Nanobody substitutions against a DUF6881 domain-containing protein

The target is a DUF6881 domain-containing protein from Pseudomonadota.

Target sequence: MEYIDVEWLHQDSNEPVRLVSELDHRRYEIRKLEFFSGGKVGFASQDRNSPGTELGNAEVPSLTEINESLEFNGISISSQTFEILWAAHAVPAA

Starting nanobody, numbered sequentially along the chain: QVKLEESGGGSVQAGGSLRLSCAASGHTFSVYYMGWFRQVPGKEREGVARINTTLGTTWYADSVRDRFTISQDNAKNTVYLQMNSLKLEDTAIYYCTLSRGPPGFLSPGNYVWGQGTQVTVSS

A model of the two together, with the target as the first chain:
Amino acid sequence: MEYIDVEWLHQDSNEPVRLVSELDHRRYEIRKLEFFSGGKVGFASQDRNSPGTELGNAEVPSLTEINESLEFNGISISSQTFEILWAAHAVPAA
Amino acid sequence: QVKLEESGGGSVQAGGSLRLSCAASGHTFSVYYMGWFRQVPGKEREGVARINTTLGTTWYADSVRDRFTISQDNAKNTVYLQMNSLKLEDTAIYYCTLSRGPPGFLSPGNYVWGQGTQVTVSS
Repeated sequence: MEYIDVEWLHQDSNEPVRLVSELDHRRYEIRKLEFFSGGKVGFASQDRNSPGTELGNAEVPSLTEINESLEFNGISISSQTFEILWAAHAVPAA
Repeated sequence: QVKLEESGGGSVQAGGSLRLSCAASGHTFSVYYMGWFRQVPGKEREGVARINTTLGTTWYADSVRDRFTISQDNAKNTVYLQMNSLKLEDTAIYYCTLSRGPPGFLSPGNYVWGQGTQVTVSS
């Protein structure tokens, strides 16, 4: 498992400003959080997801490729960091 | 609103070639990705090839590397997939996509998807 945390610099309120993903060995997303500028957080997993957030259906590129764009700033994170974020945000909207 | 116009599909004998085209309009993104996914009925969609249209960086699935080439004409907002040495297993529906970030990383609902183009390879 690999865990990434990617900041996305843009002005489009319909796209997330931060994406946090758990990747399997094929680099497909198993779980994901999407953070939006208005404070909304979307989540997705194999069994459930919030409206408007879905697991990707393709191999996620390396952080090197992602970071080639100046709009993205991605880093690797630990599984422990991911689980803290998941526990805090992967809940039904109130 | 972003619009994709796809062309170039059809039938061909094994060993033959086809060229797919996809023209994008209605966007002003400074960085975006275009490319193709393909789907065989009963299987998951798989990424085939993509290009970062600003940086020119390309990626290919291992199954098509060295046989398929993705290229672009930025003046026309168009990408091309040259498919050479086609095999029976290349038979699929090919979907052009446009996304503001790398495919697989963003939610698929945020991609722009073409209507799909049938490619059929026969012996």

All structures and outcomes here are computed predictions, with no affinity measurements behind them.

The first step combines Leu55Val, Gly104Lys and Ser107Phe in the binder and is strongly disfavored by the calculation. Originally, Leu55 in CDR2 rests against target Glu68, while Ser107 in CDR3 hydrogen-bonds to target Glu34 and the Glu54 backbone. The variant has no reliable pose. Phenylalanine cannot make those bonds, and lysine may crowd the space left by Gly104, but the effects cannot be separated. The starting design remains the running best.

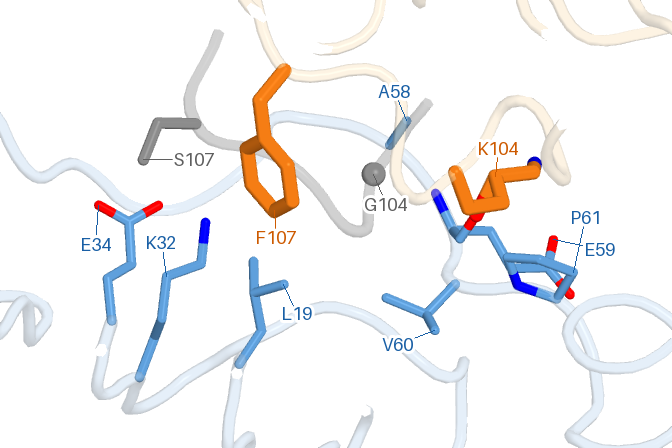
Gly104Lys and Ser107Phe near target Lys32, Glu34 and Val60, with old side chains gray, new ones orange and target residues blue. Each close-up shows one of several predicted models, with close polar atoms joined by dashes; the discussion ignores those that don't recur across predictions.

Step 2, Arg50Leu with Asn110Ser, is favored by the calculation and becomes the running best. Binder position 50 gives up a salt bridge to target Glu65 and packing against Pro61, and position 110 loses its hydrogen bond to target Glu15. In CDR1, Val31 now meets target Ser69 and Tyr33 bonds to target Glu65, gains that may outweigh the losses.

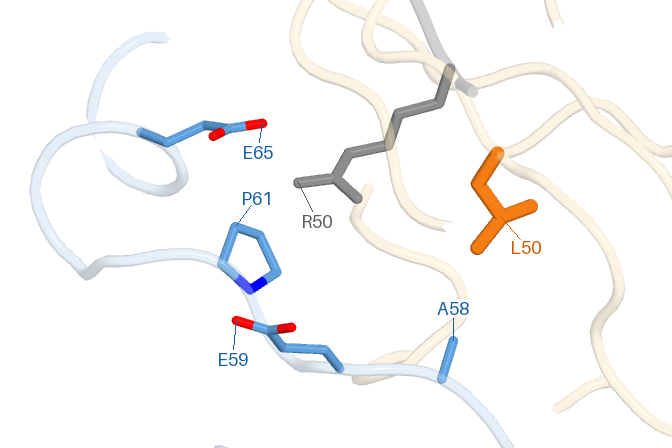
Arg50Leu beside target Ala58, Glu59, Pro61 and Glu65.

Gly109Ser, in step 3, leaves the design about as likely to bind, by the model, and is not kept. The glycine has no stable contact, and serine only grazes target Gly52, so its hydroxyl appears to add little.

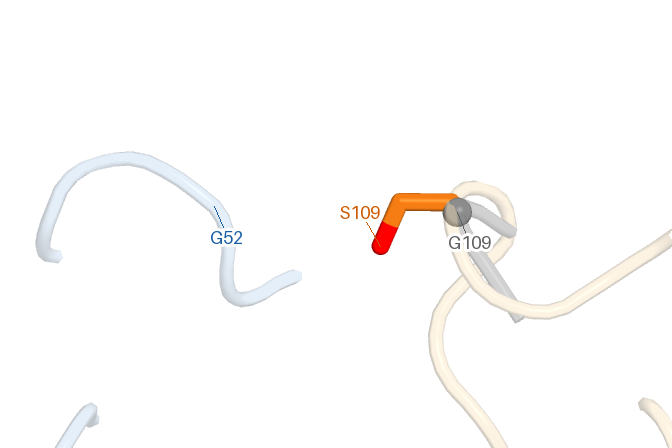
Gly109Ser beside target Gly52.

Step 4 makes Tyr33Phe, Pro102Gly and Gly104Val, and binding becomes far less likely, by the model. No dependable pose emerges. The binder loses the hydroxyl that bonded to target Glu65 and the proline ring that lay against target Pro61. Removing a proline and replacing a glycine could also reshape CDR3.

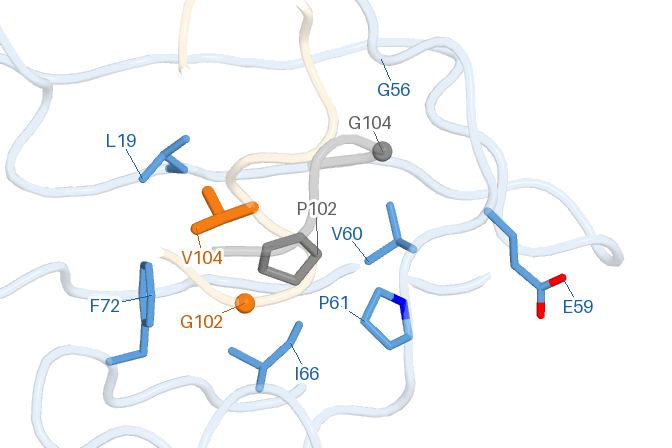
Gly104Val and Pro102Gly overlaid on the earlier pose, near target Val60, Pro61 and Phe72.

Trp59Leu and Pro102Leu, paired in step 5, are heavily disfavored by the calculation. Leu59 exchanges contact with target Ala58 for Pro61, while Leu102 leaves target Pro61 for Ile66 and Phe72. Binder Ser107 loses its bond to the target Glu54 backbone, suggesting that the new hydrophobic packing comes at the expense of loop placement.

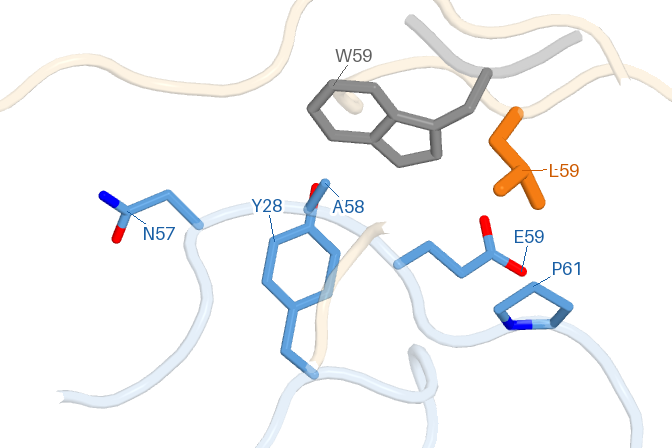
Trp59Leu near target Ala58, Glu59 and Pro61.

Step 6 makes Phe105Leu alone, giving a design more likely to bind, by the model, and a new running best. Phenylalanine touches target Ile4, Val6, Leu19 and Val60. Leucine keeps the contacts with Val6 and Leu19, along with the backbone hydrogen bond to target Lys32. Binder Pro108 and Tyr111 gain contacts with target Asn57, although Trp59 leaves target Ala58. A smaller hydrophobic side chain may let the loop settle better even while touching less of this patch.

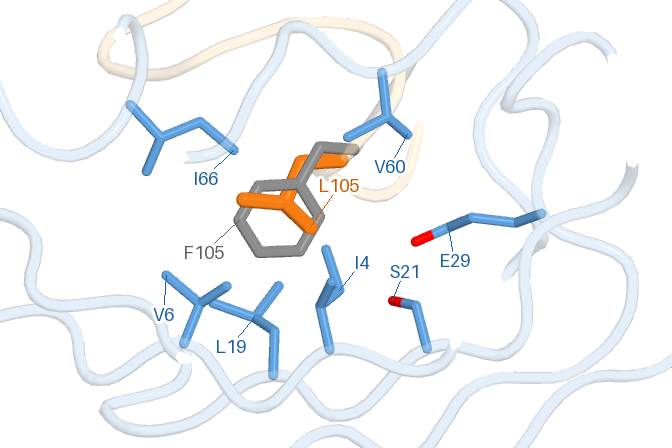
Phe105Leu among target Ile4, Val6, Leu19 and Val60.

Tyr33Phe and Leu105Arg follow in step 7, and the calculation strongly disfavors them. The binder can no longer be placed with confidence. Tyr33 by now only brushes target Glu65, so the likelier cause is arginine bringing a charge to the nonpolar surface of target Val6 and Leu19.

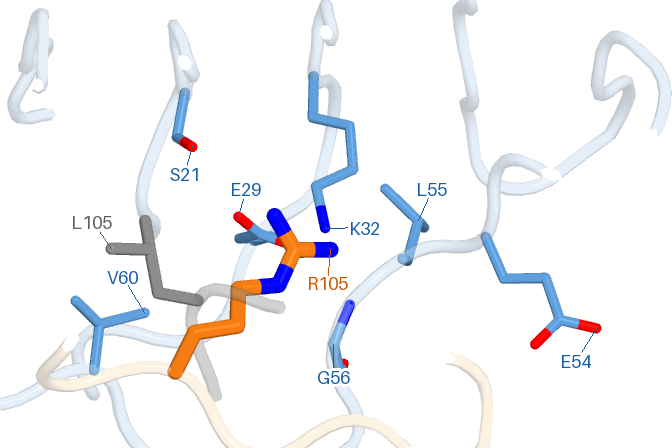
Leu105Arg overlaid on the earlier pose, near target Glu29, Lys32 and Val60.

With Pro108Gly, step 8 is less likely to bind, by the model. The proline lies against target Glu54 and Asn57, whereas glycine hardly reaches Glu54, and binder Tyr111 loses its bond to Asn57. New backbone bonds from framework Arg45 and Gly47 to target Asn57 do not make up the difference. The ring probably supplies both packing and stiffness.

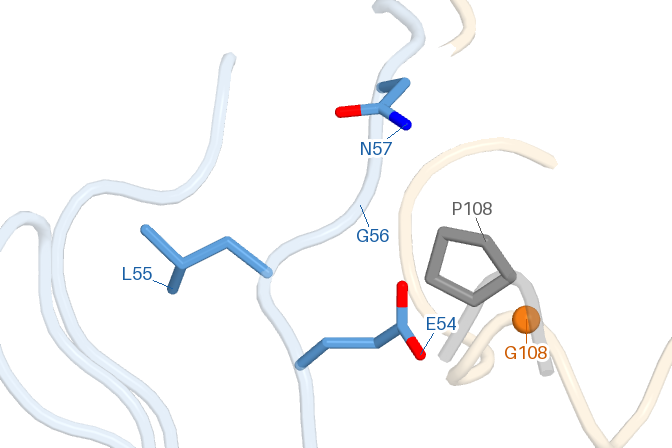
Pro108Gly beside target Glu54, Gly56 and Asn57.

Step 9 introduces Arg100His, Gly101Ile and Ser107Trp, a set sharply disfavored by the calculation. Arg100's salt bridges to target Asp12 and Glu71 give way to a hydrogen bond with Glu71, and Trp107 lies against target Glu54 without serine's hydrogen bonds. Ile101 reaches target Trp8 and Phe72, but binder Leu105 and Pro108 lose packing. Added bulk seems a poor exchange for these polar contacts.

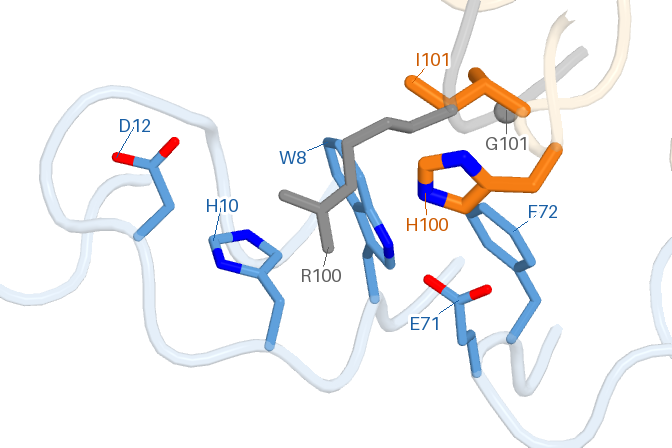
Arg100His and Gly101Ile near target Trp8, Asp12, Glu71 and Phe72.

In step 10, Tyr33Trp, Ser107Phe and Gly109Arg make binding much less likely, by the model. Trp33 bonds to target Glu65, and Arg109 forms salt bridges with target Glu15 and Glu34. However, Ser107's hydrogen bonds disappear, and binder Pro108 again leaves target Glu54 and Asn57. The resemblance to step 9 suggests that an aromatic ring at 107 displaces this stretch of CDR3.

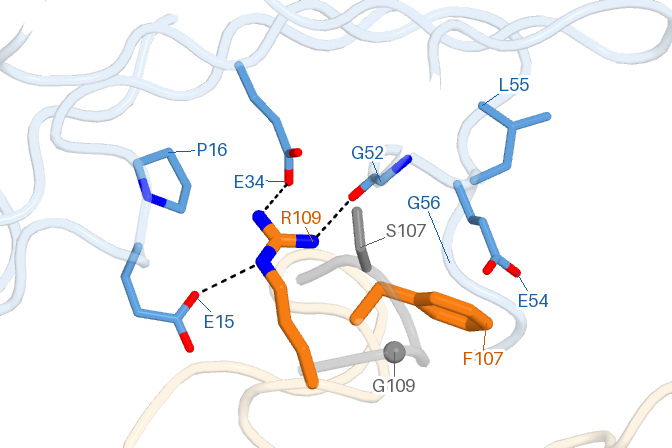
Ser107Phe and Gly109Arg near target Glu15, Glu34 and Glu54.

Step 11 pairs Val31Thr with Leu50Arg and is neither favored nor disfavored by the calculation, so neither substitution is kept. Thr31 skims target Ser69. The restored arginine bonds to the target Glu59 backbone and touches Pro61, without recovering its original salt bridge. Binder Tyr111 loses its bond to target Asn57, and the changes may simply cancel.

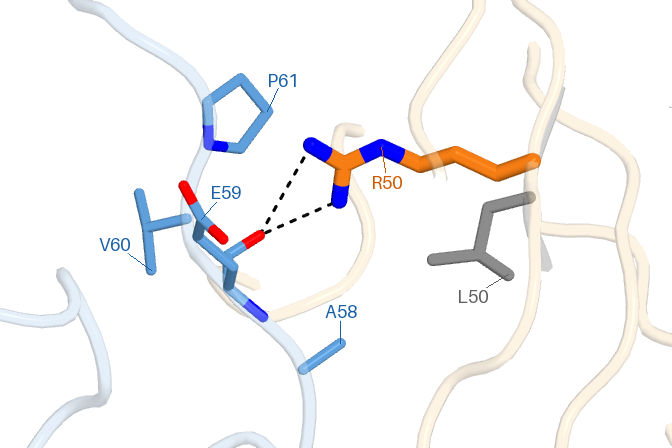
Leu50Arg beside target Ala58, Glu59 and Pro61.

Leu55Pro and Leu105Pro leave step 12 far less likely to bind, by the model, with no trustworthy pose. The leucines had supplied packing against target Glu68 and against target Val6 and Leu19, respectively. Proline restricts the backbone and lacks an amide hydrogen, so it may also upset the bond between binder position 105 and target Lys32.

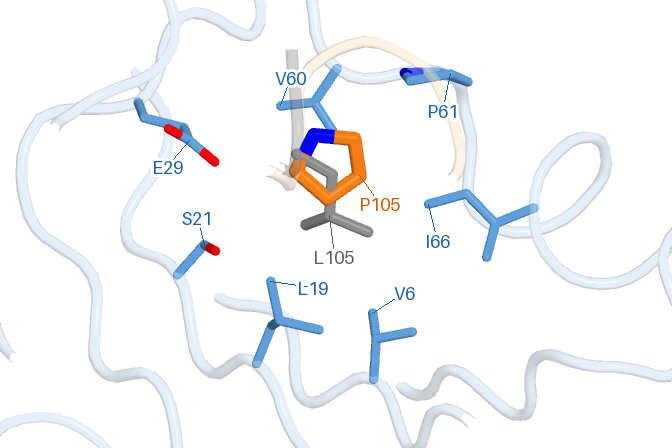
Leu105Pro near target Val6, Leu19 and Val60.

Step 13 combines Leu50Met and Leu105Arg, which the calculation strongly disfavors. The binder's placement is again uncertain. Leu50 has only a glancing contact with target Ala58, so suspicion falls on the substitution shared with step 7, which puts a charged group where leucine covered a hydrophobic patch.

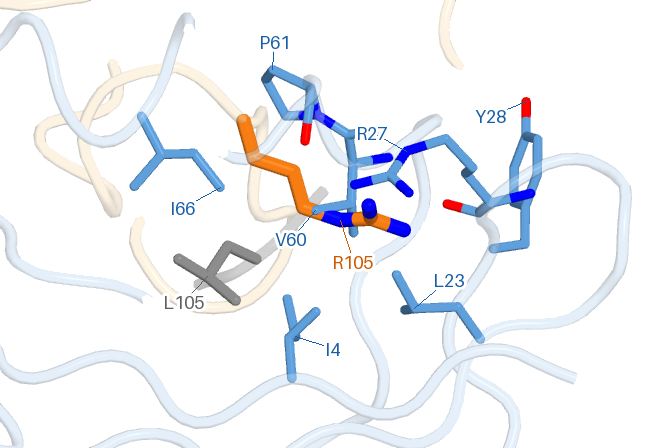
Leu105Arg overlaid on the earlier pose, near target Ile4, Val60 and Ile66.

Leu106Val, alone in step 14, is disfavored by the calculation. Both side chains touch target Trp8, but with valine, binder Pro108 and Tyr111 lose their contacts with target Asn57. The shorter, beta-branched residue may preserve its own contact by shifting the rest of the loop.

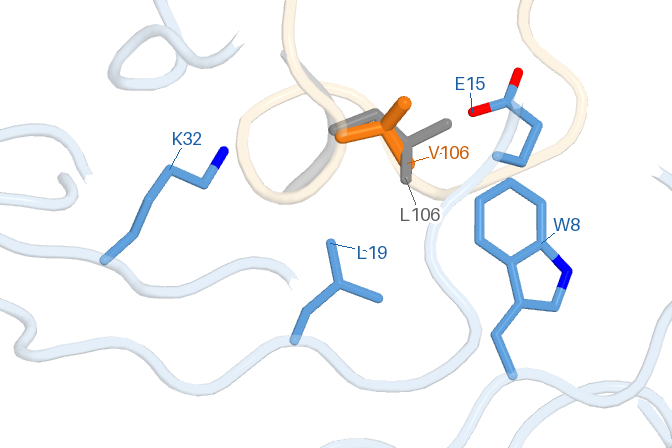
Leu106Val near target Trp8, Glu15 and Leu19.

Step 15 makes Arg100Ile and Leu106Ser, and the result is much less likely to bind, by the model. Both original residues lie against target Trp8, and the arginine also pairs with target Asp12 and Glu71. There is no reliable new pose to inspect, but losing a positive charge and a hydrophobic side chain together plausibly undermines this region.

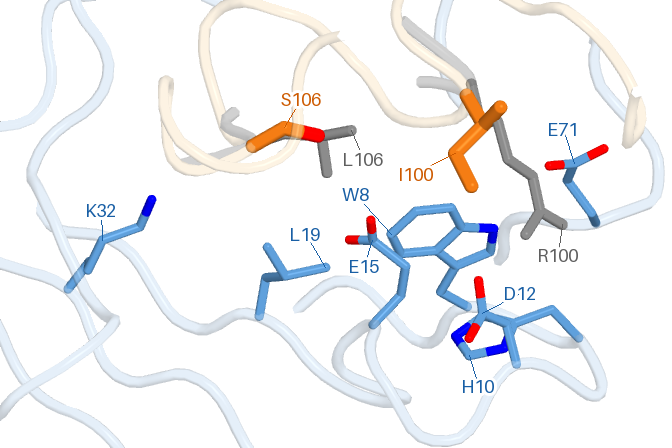
Arg100Ile and Leu106Ser near target Trp8, Asp12 and Glu71.

Asn52Thr with Leu105Arg, in step 16, is heavily disfavored by the calculation and yields no settled pose. Binder Asn52 scarcely meets target Glu65. Arginine at 105 has now fared alike with three different companions, which strengthens the inference against it, although it is never tested alone.

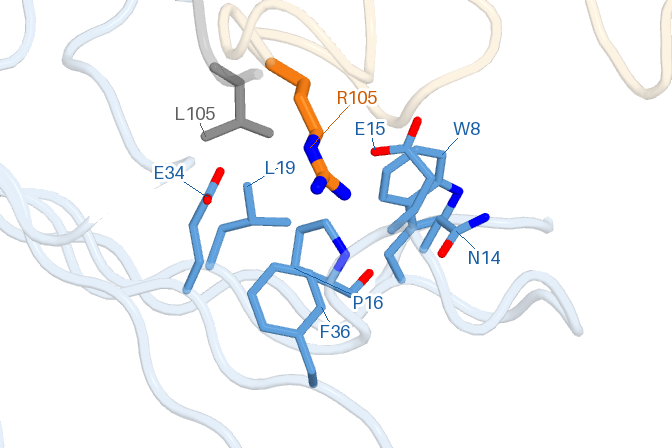
Leu105Arg overlaid on the earlier pose, near target Trp8, Leu19 and Glu34.

Step 17 tests Ser110Tyr by itself, and binding is less likely, by the model. Serine barely reaches target Glu15, whereas tyrosine spreads across Glu15, Pro16 and Phe36. Binder Arg45, Pro102 and Leu105 also gain contacts, while Pro108 and Tyr111 lose theirs with target Asn57. The contacts alone do not explain the decline.

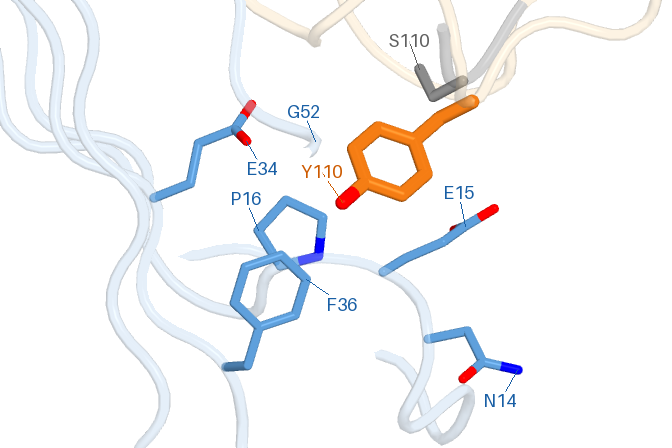
Ser110Tyr beside target Glu15, Pro16 and Phe36.

In step 18, Ser107Asn and Tyr111Ile are disfavored by the calculation. Asparagine keeps serine's hydrogen bonds and adds another to the target Gly52 backbone, but isoleucine cannot replace tyrosine's bond to target Asn57. Framework Phe37 also leaves Asn57, and CDR2 contacts rearrange. Either substitution could be responsible, and the step 6 design remains the running best.

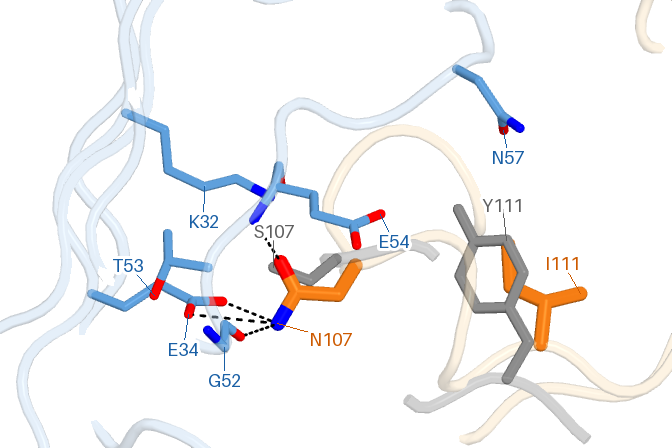
Ser107Asn and Tyr111Ile near target Glu34, Gly52, Glu54 and Asn57.

Step 19 brings together Trp59His, Pro103Ile and Ser110Tyr, and is strongly favored by the calculation. His59 retains tryptophan's contacts with target Glu59, adding a hydrogen bond to Glu65 and packing against Pro61. Ile103, like the proline, only skims the target. Tyr110 again covers target Glu15, Pro16 and Phe36. Target Asn57 now bonds to the backbone of binder Arg45 and Gly47, while losing contact with Phe37, Pro108 and Tyr111. Since Ser110Tyr alone is disfavored, the gain presumably needs His59, Ile103 or both, perhaps in concert with the tyrosine.

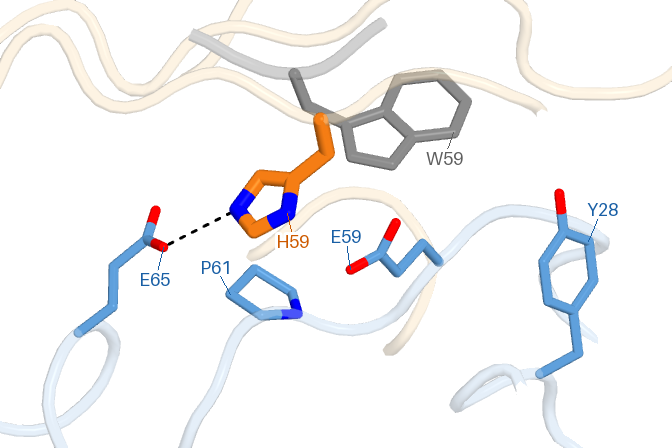
Trp59His near target Glu59, Pro61 and Glu65.

The step 19 design is the overall best and is far more likely to bind than the start, by the model. Relative to the start, it carries Arg50Leu, Trp59His, Pro103Ile, Phe105Leu and Asn110Tyr.

Final sequence: QVKLEESGGGSVQAGGSLRLSCAASGHTFSVYYMGWFRQVPGKEREGVALINTTLGTTHYADSVRDRFTISQDNAKNTVYLQMNSLKLEDTAIYYCTLSRGPIGLLSPGYYVWGQGTQVTVSS

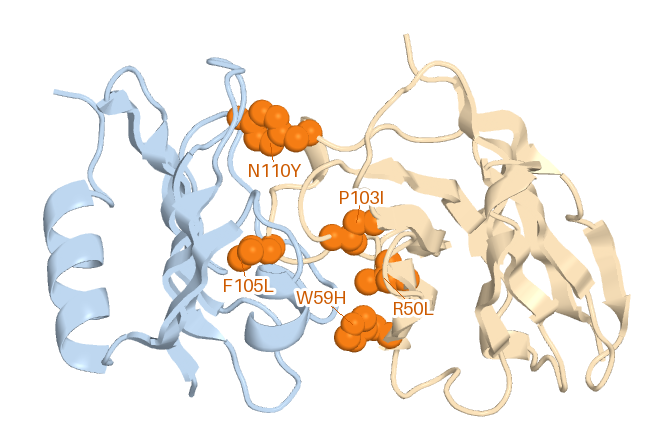
The final complex, with the target pale blue, the binder pale orange and side chains that differ from the start as orange spheres.

Against this target, the predictions favor a CDR3 that combines fitted hydrophobic packing with polar anchors. At binder position 105, leucine suits target Val6, Leu19 and Val60 better than phenylalanine. Leucine is preferred to valine at 106, beside target Trp8, and proline to glycine at 108, beside target Glu54. Combined substitutions give less direct support for Arg100 between target Trp8 and nearby carboxylates, Pro102 against target Pro61, and a small hydrogen-bonding Ser107 at target Glu34 and the Glu54 backbone. Around this core, binder His59, Ile103 and Tyr110 are favored as a set.

The predictions disfavor designs with arginine or proline at binder position 105, an aromatic residue at 107, or a larger residue in place of Gly104, though each is seen only alongside other substitutions. Extra contacts do not by themselves improve predicted binding, especially when they displace those that CDR3 already makes.